The target is a LytTR family transcriptional regulator DNA-binding domain-containing protein from Pseudomonas.

Target sequence: MKRTTVKALYRGKPVVWPVEQITHFQHADKYTVAHHIDGRELRLTDTIKVLADEFCRQFLLVNRGVLVARARIRQVMHAPERIEGAVYLEGVDNPLPCSRSRMPVVKDFLRCSA

Starting antibody Fv, with heavy (HC) and light (LC) chains each numbered sequentially: VH: QVQLQQSGADLVRPGASVKLSCTASGFIFSKFEIHWVKQRPEQGLEWIGRIIASKGEIKYAPKFQDKATLTADTSSNTAYLQLSSLTSEDTAVYYCGRLMTESSWGQGTTLTVSS VL: DIVMTQSQKLMSTSVGDRVSITCKASQIILFPLAWYQQKPGQSPKPLIYLGSNRQTGVPDRFTGSGSGTDFTLTINNVQSDDLADYFCLQHFKDPFTFGAGTKLELK

This is the structural model for those sequences.
Amino acid sequence: MKRTTVKALYRGKPVVWPVEQITHFQHADKYTVAHHIDGRELRLTDTIKVLADEFCRQFLLVNRGVLVARARIRQVMHAPERIEGAVYLEGVDNPLPCSRSRMPVVKDFLRCSA
Amino acid sequence: QVQLQQSGADLVRPGASVKLSCTASGFIFSKFEIHWVKQRPEQGLEWIGRIIASKGEIKYAPKFQDKATLTADTSSNTAYLQLSSLTSEDTAVYYCGRLMTESSWGQGTTLTVSS
Amino acid sequence: DIVMTQSQKLMSTSVGDRVSITCKASQIILFPLAWYQQKPGQSPKPLIYLGSNRQTGVPDRFTGSGSGTDFTLTINNVQSDDLADYFCLQHFKDPFTFGAGTKLELK
């Protein structure tokens, strides 16, 4: 059974977020940061690798340390001045980096889910 | 739900300055870009610039770089557009909005510059 | 600056028709292109974002297509409520720029 929430302590208090409200997880320093659709951020002790395995149906790994909600992927493109591509998510103003090796996976996902 | 509420219509004299407001709700104000757009009937829509308060980042279209000043007050979830040295060319409807993916626009503020 | 050209300033149509409104960029833009509807005295209403994604609440008879320099908004089964101005926005590169608009009116 796959969980539908992520849990963490924030200033000593338990915080629980439904995964359907999370746009992406991104590695930052020593933590994984969960990003809420409304802009809130939550630090997690889970690694990106653990989250990617656990939420493989809901989230897609697009770069080392970047895990995005499948249901929110809206476009992917390669920026002309960048080595890496860009993934655009509903609810996220700026695109997230997508590694070259993951570009075909994201393009295939968009094609199949359109 | 994302909402952007703009200040009411204003009538000002040439040479003055004006400060238009845009109050946001339904999202963490400081984490998202707030864009400003000018609309005139014969010149259409023109992008003025954007501000993102959490990063202290502001970008202007070159045409507006000496006309407009964008600021934000995170304690009131309000973005501001200040226009200086007003002329008749500044008579327009001004919108604030989120534009990057799904968009949301304020209702607009009509500014009239008249002698 | 990227110039967005809507060559059709005015289009006449009938209820039930299929209408295609075009927007051409002066240089290649990828997918950061949006379509808006505007009626007199109202703020722009978003229809399409990132080339082909419908804004929440927009009927599926509105579709966006194209890439590169040529973009199209297609309205199937035109309704009387669809009579408005339509314009595109590119947000690929600063400064963001808008098309001049296409007015859709009833024959």
């Amino acid at each position: 059974m796959k969980r539908t929430t992520v849990k963490a302590l924030y200033r000593g208090k338990p915080v629980v977020w439904p995964v359907e409200q999370i746009t992406h997880f991104q590695h930052a320093d020593k933590y994984t940061v969960a990003h809420h659709i409304d802009g809130r951020e939550l630090r997690l002790t889970d690694t990106i690798k653990v989250l990617a395995d656990e939420f493989c149906r809901q989230f897609l790994l697009v770069n080392r340390g970047v895990l995005v909600a499948r249901a929110r992927i809206r476009q992917v493109m390669h920026a002309p001045e960048r080595i890496e591509g860009a993934v655009y998510l509903e609810g996220v103003d700026n695109p997230l980096p997508c590694s070259r090796s993951r570009m075909p996976v994201v393009k295939d996902f968009l094609r199949c889910s359109a | 739900q994302v909402q952007l509420q703009q200040s009411g219509a204003d009538l000002v004299r040439p040479g003055a300055s004006v400060k238009l407001s845009c109050t946001a709700s339904g999202f963490i104000f400081s984490k998202f870009e707030i864009h400003w757009v000018k609309q005139r009937p014969e010149q259409g829509l023109e992008w003025i610039g954007r501000i993102i308060a959490s990063k202290g980042e502001i970008k202007y279209a070159p045409k507006f770089q000496d006309k407009a000043t964008l600021t934000a007050d995170t304690s009131s979830n309000t973005a501001y557009l200040q226009l200086s040295s007003l002329t008749s060319e500044d008579t327009a409807v001004y919108y604030c909005g989120r534009l990057m993916t799904e968009s949301s626009w304020g209702q607009g503020t009509t500014l009239t510059v008249s002698s | 600056d990227i110039v967005m050209t809507q060559s059709q300033k005015l289009m006449s149509t009938s209820v039930g028709d299929r209408v295609s409104i075009t927007c051409k960029a002066s240089q290649i833009i990828l997918f950061p292109l949006a379509w808006y509807q505007q009626k007199p005295g109202q703020s722009p209403k978003p229809l399409i974002y990132l080339g082909s994604n419908r804004q929440t609440g927009v009927p599926d008879r509105f579709t966006g297509s194209g890439s590169g320099t040529d973009f199209t908004l297609t309205i199937n089964n035109v309704q009387s409520d669809d009579l408005a101005d339509y314009f595109c926005l590119q947000h690929f590169k600063d400064p963001f720029t808008f098309g001049a608009g296409t007015k859709l009116e009833l024959k």

Every structure and binding outcome here is a computer prediction, and none has been measured at the bench.

## Mutant 1: HC Arg98

We begin with HC arginine 98 to lysine, in CDR-H3. In the starting design, our first template, this arginine forms a salt bridge with the target's Asp93. Predicted affinity is much lower, and the mutant has no reliable docked position. Lysine keeps the charge, so the reach or hydrogen-bonding geometry of arginine may be what matters. The template stays.

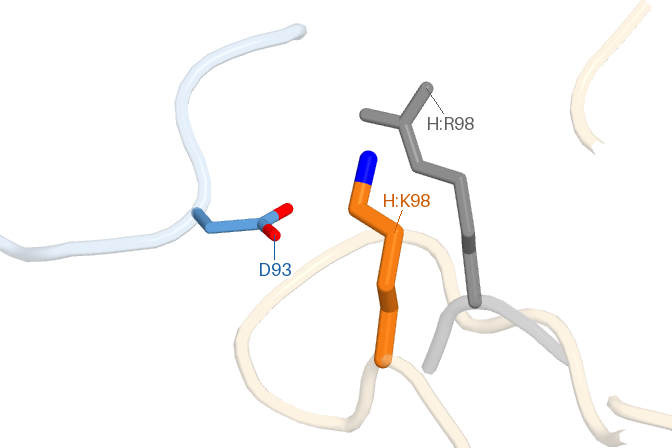
HC arginine 98 to lysine beside target Asp93, with the old side chain gray, the new one orange and target residues blue. These views use one predicted model apiece and draw its polar contacts as dashes; the description keeps to bonds found in a majority of the models.

## Mutant 2: HC Phe32

Next is HC phenylalanine 32 to histidine, in CDR-H1, where the ring rests against target Asp38, Gly39 and Asp93. The modelled interaction gets far weaker, and we keep the phenylalanine. The mutant's placement is too uncertain to read contacts from, but a smaller, more polar ring probably fills this spot less well.

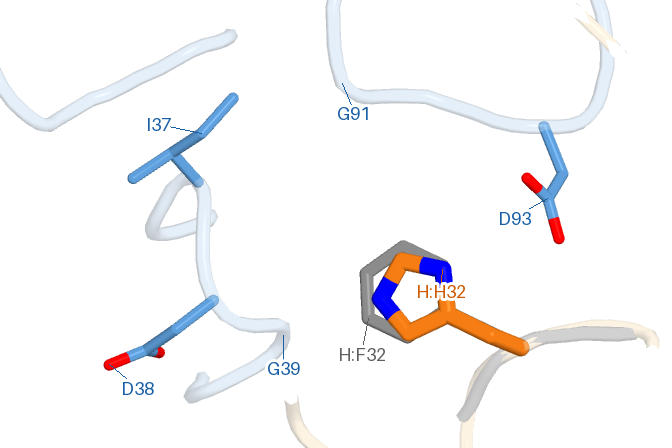
HC phenylalanine 32 to histidine, laid onto the template's pose near target Asp38, Gly39 and Asp93.

## Mutant 3: HC Thr101

HC threonine 101 to arginine changes a CDR-H3 residue that only grazes target Leu89, Gly91 and Val92. The edit is predicted to be severely damaging and is dropped. No trustworthy complex emerges. Perhaps a long, charged side chain cannot fit where the small threonine sits.

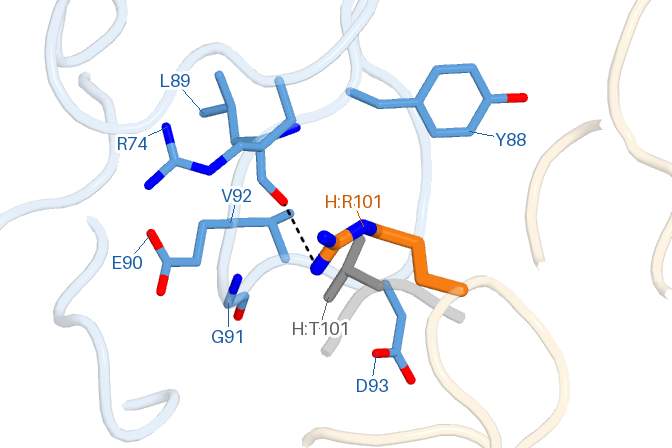
HC threonine 101 to arginine, with target Arg74 and the stretch from Tyr88 to Asp93.

## Mutant 4: LC Phe31

On the other chain, we have LC phenylalanine 31 to asparagine, in CDR-L1. The phenylalanine lies against target Gln75. Predicted affinity is lower, with no well-defined binding mode, so the template is unchanged. One reading is that a polar amide suits this contact less than a nonpolar side chain does.

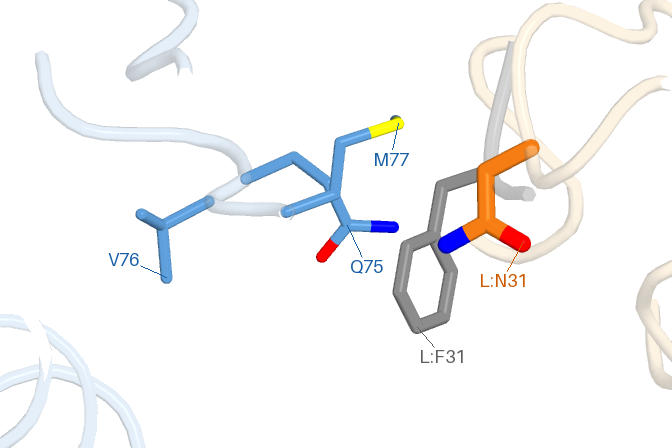
LC phenylalanine 31 to asparagine, near target Gln75, Val76 and Met77.

## Mutant 5: LC Pro32 and Asn53

Two edits come together here, LC proline 32 to leucine and LC asparagine 53 to tyrosine. The proline touches target Met77. The asparagine, in CDR-L2, lies against target Arg74 and hydrogen-bonds to its backbone.

The modelled interaction gets much weaker, the docking becomes uncertain, and neither edit is kept. Tyrosine could disrupt that hydrogen bond, or leucine could reshape CDR-L1. This mutant alone cannot separate the two.

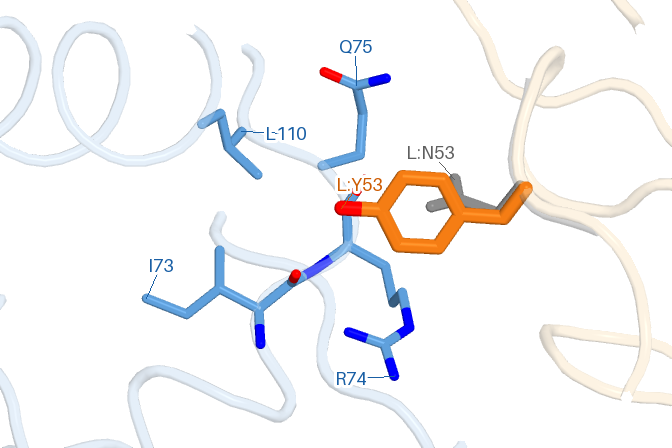
LC asparagine 53 to tyrosine, laid onto the template's pose near target Ile73, Arg74, Gln75 and Leu110.

## Mutant 6: HC Ile28

Now consider HC isoleucine 28 to glutamate, in CDR-H1. The isoleucine covers target Asp38, Gly39 and Arg40, and its backbone hydrogen-bonds to that of Asp38. Predicted affinity is far lower, so isoleucine stays. The model cannot place this mutant with confidence. Although Arg40 offers an opposite charge, glutamate presumably gives up nonpolar packing and brings a negative charge close to Asp38.

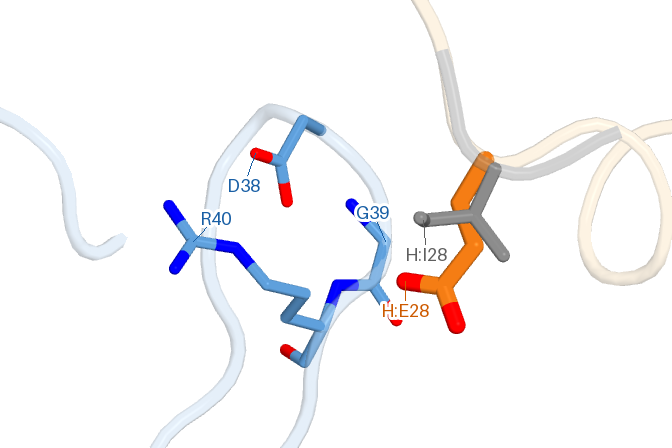
HC isoleucine 28 to glutamate, laid onto the template's pose beside target Asp38, Gly39 and Arg40.

## Mutant 7: HC Arg98

We return to the salt bridge with target Asp93 for HC arginine 98 to phenylalanine. This edit is predicted to be highly damaging, leaves no dependable pose and is discarded. An aromatic ring cannot form a salt bridge. Since lysine also fares badly, the template seems to need arginine's particular combination of shape and charge.

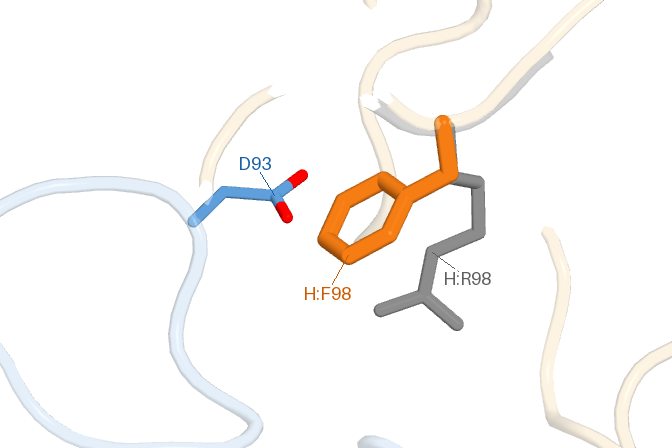
HC arginine 98 to phenylalanine, laid onto the template's pose next to target Asp93.

## Mutant 8: HC Lys31

The edit is HC lysine 31 to tyrosine. This CDR-H1 lysine lies over target Gly39 and pairs with the charge of Glu41. The modelled interaction weakens sharply, and the template stands. With no credible complex to inspect, we can only suspect the lost charge or the awkward fit of a rigid ring in place of a flexible chain.

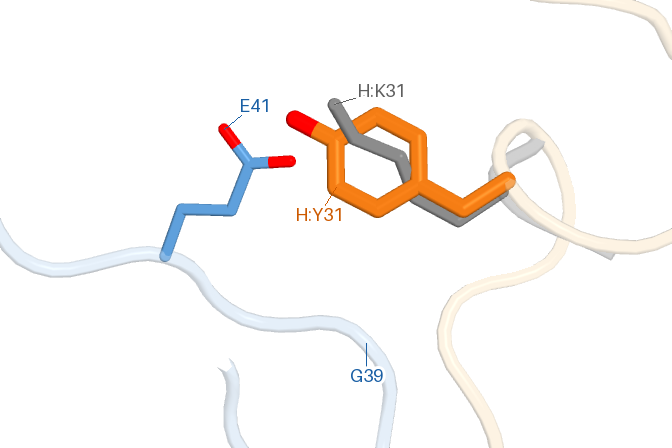
HC lysine 31 to tyrosine, laid onto the template's pose near target Gly39 and Glu41.

## Mutant 9: HC Ile52 and LC Phe31

This mutant combines HC isoleucine 52 to lysine with LC phenylalanine 31 to alanine. The isoleucine, in CDR-H2, has no consistent contact with the target, while the phenylalanine touches Gln75. Predicted affinity is higher, and both edits enter the template.

HC Lys52 just brushes target Asn94, and LC Ala31 meets both Gln75 and Met77. LC Leu30 now reaches target Ala79, and LC Pro32 reaches Tyr88. Meanwhile, HC Lys31 loses its salt bridge to Glu41, and LC Phe92 leaves Met77. A small nonpolar residue may let CDR-L1 settle closer without the polarity of asparagine, but we cannot credit either edit alone.

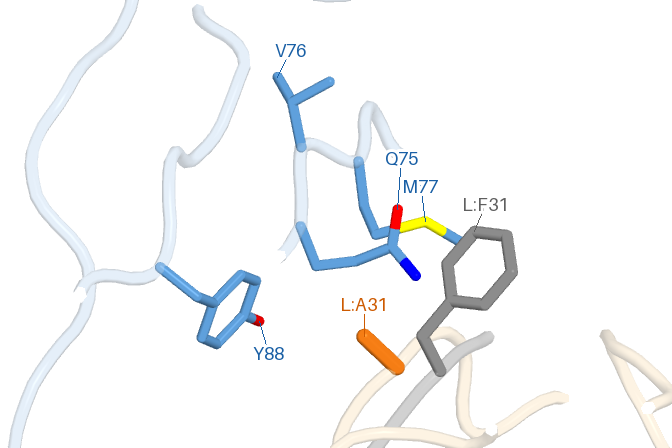
LC phenylalanine 31 to alanine, with target Gln75, Val76, Met77 and Tyr88.

## Mutant 10: HC Phe32

Here we try HC phenylalanine 32 to tyrosine. In the current template, the ring contacts target Asp38 and Gly39. The edit is predicted to be damaging and is left behind.

Tyrosine keeps those contacts, adds Asp93 and hydrogen-bonds to the backbone of Gly39, so the contacts do not explain the loss. Taken with histidine, it suggests that this site prefers a ring without polar groups, which can be costly to strip of water.

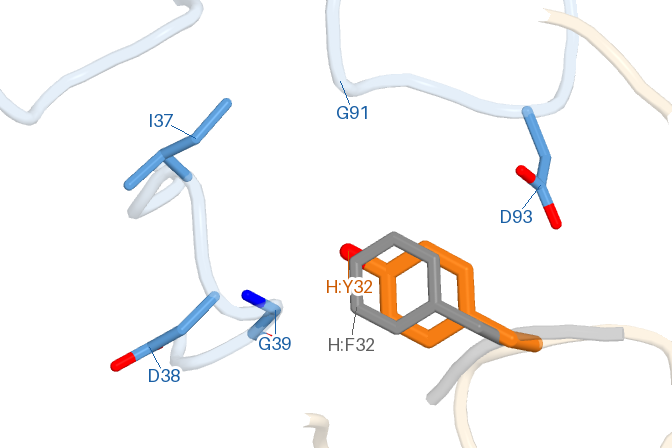
HC phenylalanine 32 to tyrosine, among target Ile37, Asp38, Gly39, Gly91 and Asp93.

## Mutant 11: HC Met100

HC methionine 100 to histidine alters a CDR-H3 side chain that leans on target Asp93. The edit is predicted to be tolerated, with affinity essentially unchanged, and the template keeps methionine. Histidine touches the same aspartate, suggesting that either side chain can supply this contact.

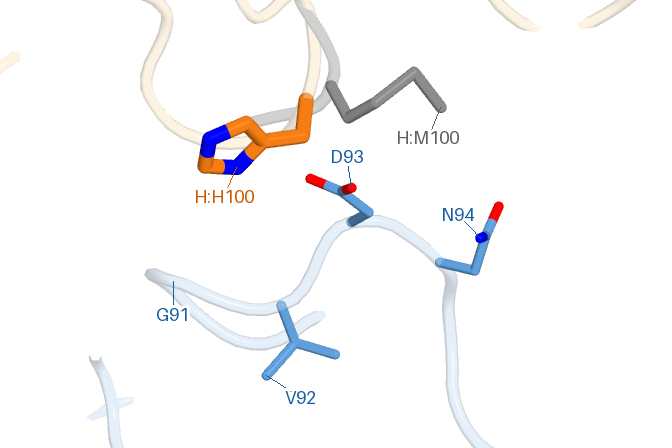
HC methionine 100 to histidine, beside target Gly91, Val92, Asp93 and Asn94.

## Mutant 12: LC Pro32

Now LC proline 32 to leucine is made on its own. At this point the proline contacts target Tyr88. The modelled interaction gets stronger, and this mutant becomes the template.

Leucine spans both Met77 and Tyr88, probably covering their nonpolar surfaces more fully, and the salt bridge from HC Lys31 to target Glu41 returns. This casts suspicion on LC Tyr53 in mutant 5, although the template has changed since then, including at the neighboring LC position 31.

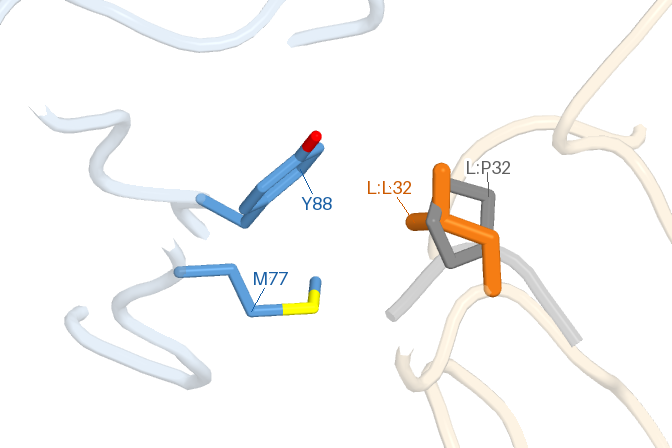
LC proline 32 to leucine, with target Met77 and Tyr88.

## Mutant 13: HC Glu33

Next comes HC glutamate 33 to glutamine, in CDR-H1. The glutamate's backbone hydrogen-bonds to target Asp93, while its side chain places one negative charge near another. The edit is predicted to be advantageous, and we carry it forward.

Glutamine preserves the backbone bond and also nestles against Asp93. Elsewhere, LC Leu50 gains contact with target Gln75, and HC Ile28 loses touch with Gly39. The likely benefit is relief of charge repulsion with almost no change in size.

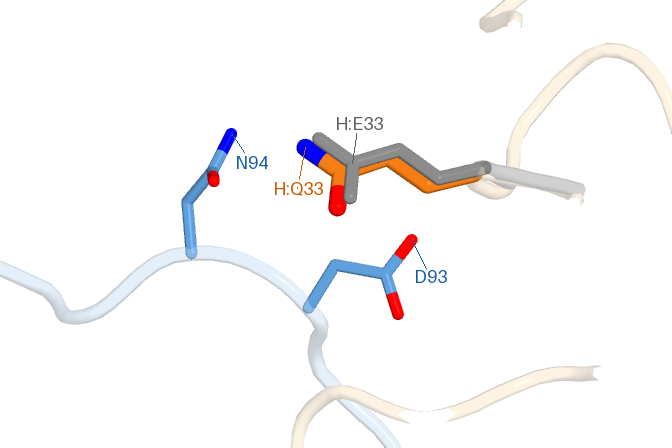
HC glutamate 33 to glutamine, near target Asp93 and Asn94.

## Mutant 14: HC Phe29

HC phenylalanine 29 to leucine changes a CDR-H1 residue with no persistent target contact. Predicted affinity is higher, so leucine joins the template.

The leucine makes no steady contact either. However, HC Gln33 gains a hydrogen bond to target Asn94, and LC Ser52 and Asn53 gain hydrogen bonds to Gln75. HC Thr101 gives up its bond to the Gly91 backbone, and LC Asn53 stops packing against Arg74. The effect appears indirect, perhaps a repacking beneath the loop that adjusts how the whole antibody sits.

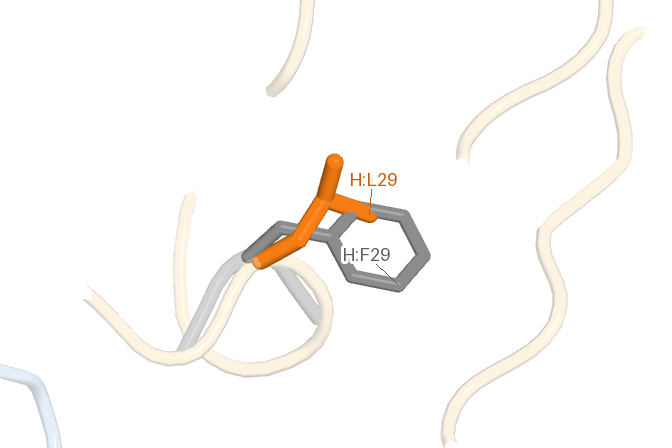
HC phenylalanine 29 to leucine, with no target residue close enough to be drawn.

## Mutant 15: LC Leu32

We turn to LC leucine 32 to phenylalanine, at the contact with target Met77 and Tyr88. The modelled interaction gets weaker, and leucine is retained.

The ring touches both residues, and LC Asn53 regains its packing against target Arg74. But Gln75 loses its hydrogen bonds to LC Ser52 and the LC Leu50 backbone, along with its packing against Leu50. The larger side chain may push CDR-L2 out of position, which would make leucine a good fit between proline and phenylalanine.

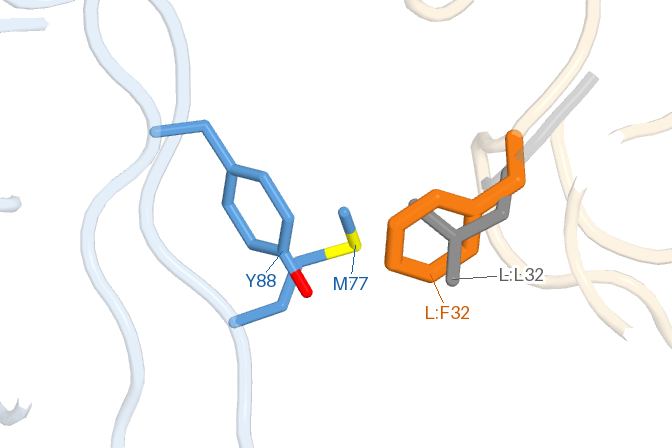
LC leucine 32 to phenylalanine, against target Met77 and Tyr88.

## Mutant 16: LC Leu50

The edit here is LC leucine 50 to phenylalanine, in CDR-L2. The leucine sits against target Gln75, Met77 and Tyr88, and its backbone hydrogen-bonds to Gln75. Predicted affinity is lower, and the template holds.

Phenylalanine keeps touching Gln75 and Tyr88 but trades Met77 for Arg74. The backbone bond disappears, as does the bond from LC Ser52 to Gln75. HC Lys52 gains a salt bridge to target Asp93, while HC Lys31 loses its own to Glu41. Again, extra bulk seems to disturb the fit around Gln75.

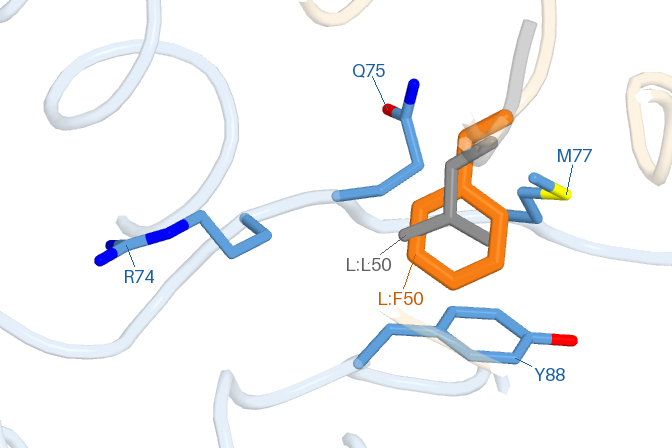
LC leucine 50 to phenylalanine, with target Arg74, Gln75, Met77 and Tyr88.

## What the predictions favor

The best design overall is mutant 14, with a confidently modelled interface and much higher predicted affinity than the start. It carries HC Leu29, Gln33 and Lys52, together with LC Ala31 and Leu32.

Final sequence: VH: QVQLQQSGADLVRPGASVKLSCTASGFILSKFQIHWVKQRPEQGLEWIGRIKASKGEIKYAPKFQDKATLTADTSSNTAYLQLSSLTSEDTAVYYCGRLMTESSWGQGTTLTVSS VL: DIVMTQSQKLMSTSVGDRVSITCKASQIILALLAWYQQKPGQSPKPLIYLGSNRQTGVPDRFTGSGSGTDFTLTINNVQSDDLADYFCLQHFKDPFTFGAGTKLELK

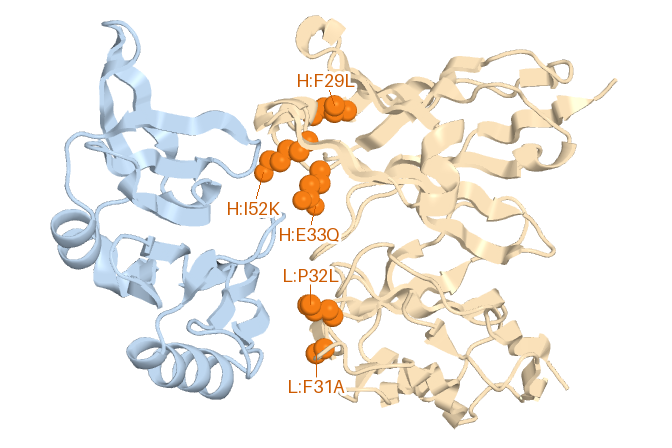
The final complex, with the target pale blue, the binder pale orange and side chains that differ from the start as orange spheres.

Along target Asp38 to Glu41, the predictions favor nonpolar packing from HC Ile28 and Phe32, and a positive HC Lys31 facing Glu41. Near target Asp93 and Asn94, they favor neutral, hydrogen-bonding glutamine at HC 33, while HC 100 accepts methionine or histidine. HC 101 does better with threonine, which finally bonds to the target's Leu89 backbone, than with arginine. HC Arg98 is worth keeping, though its early salt bridge is not among the final contacts. Away from the target, leucine is preferred to phenylalanine at HC 29.

On target Met77 and Tyr88, the predictions favor medium-sized aliphatic side chains, with leucines at LC 32 and 50. Alanine at LC 31 fits alongside them, but it was tested only together with HC Lys52. LC Tyr49, Ser52 and Asn53 supply hydrogen bonds to target Arg74 and Gln75.

The things to avoid, by these predictions, are acidic side chains at HC 28 and 33, polar rings at HC 32, asparagine at LC 31, and bulky rings at HC 31, LC 32 and LC 50.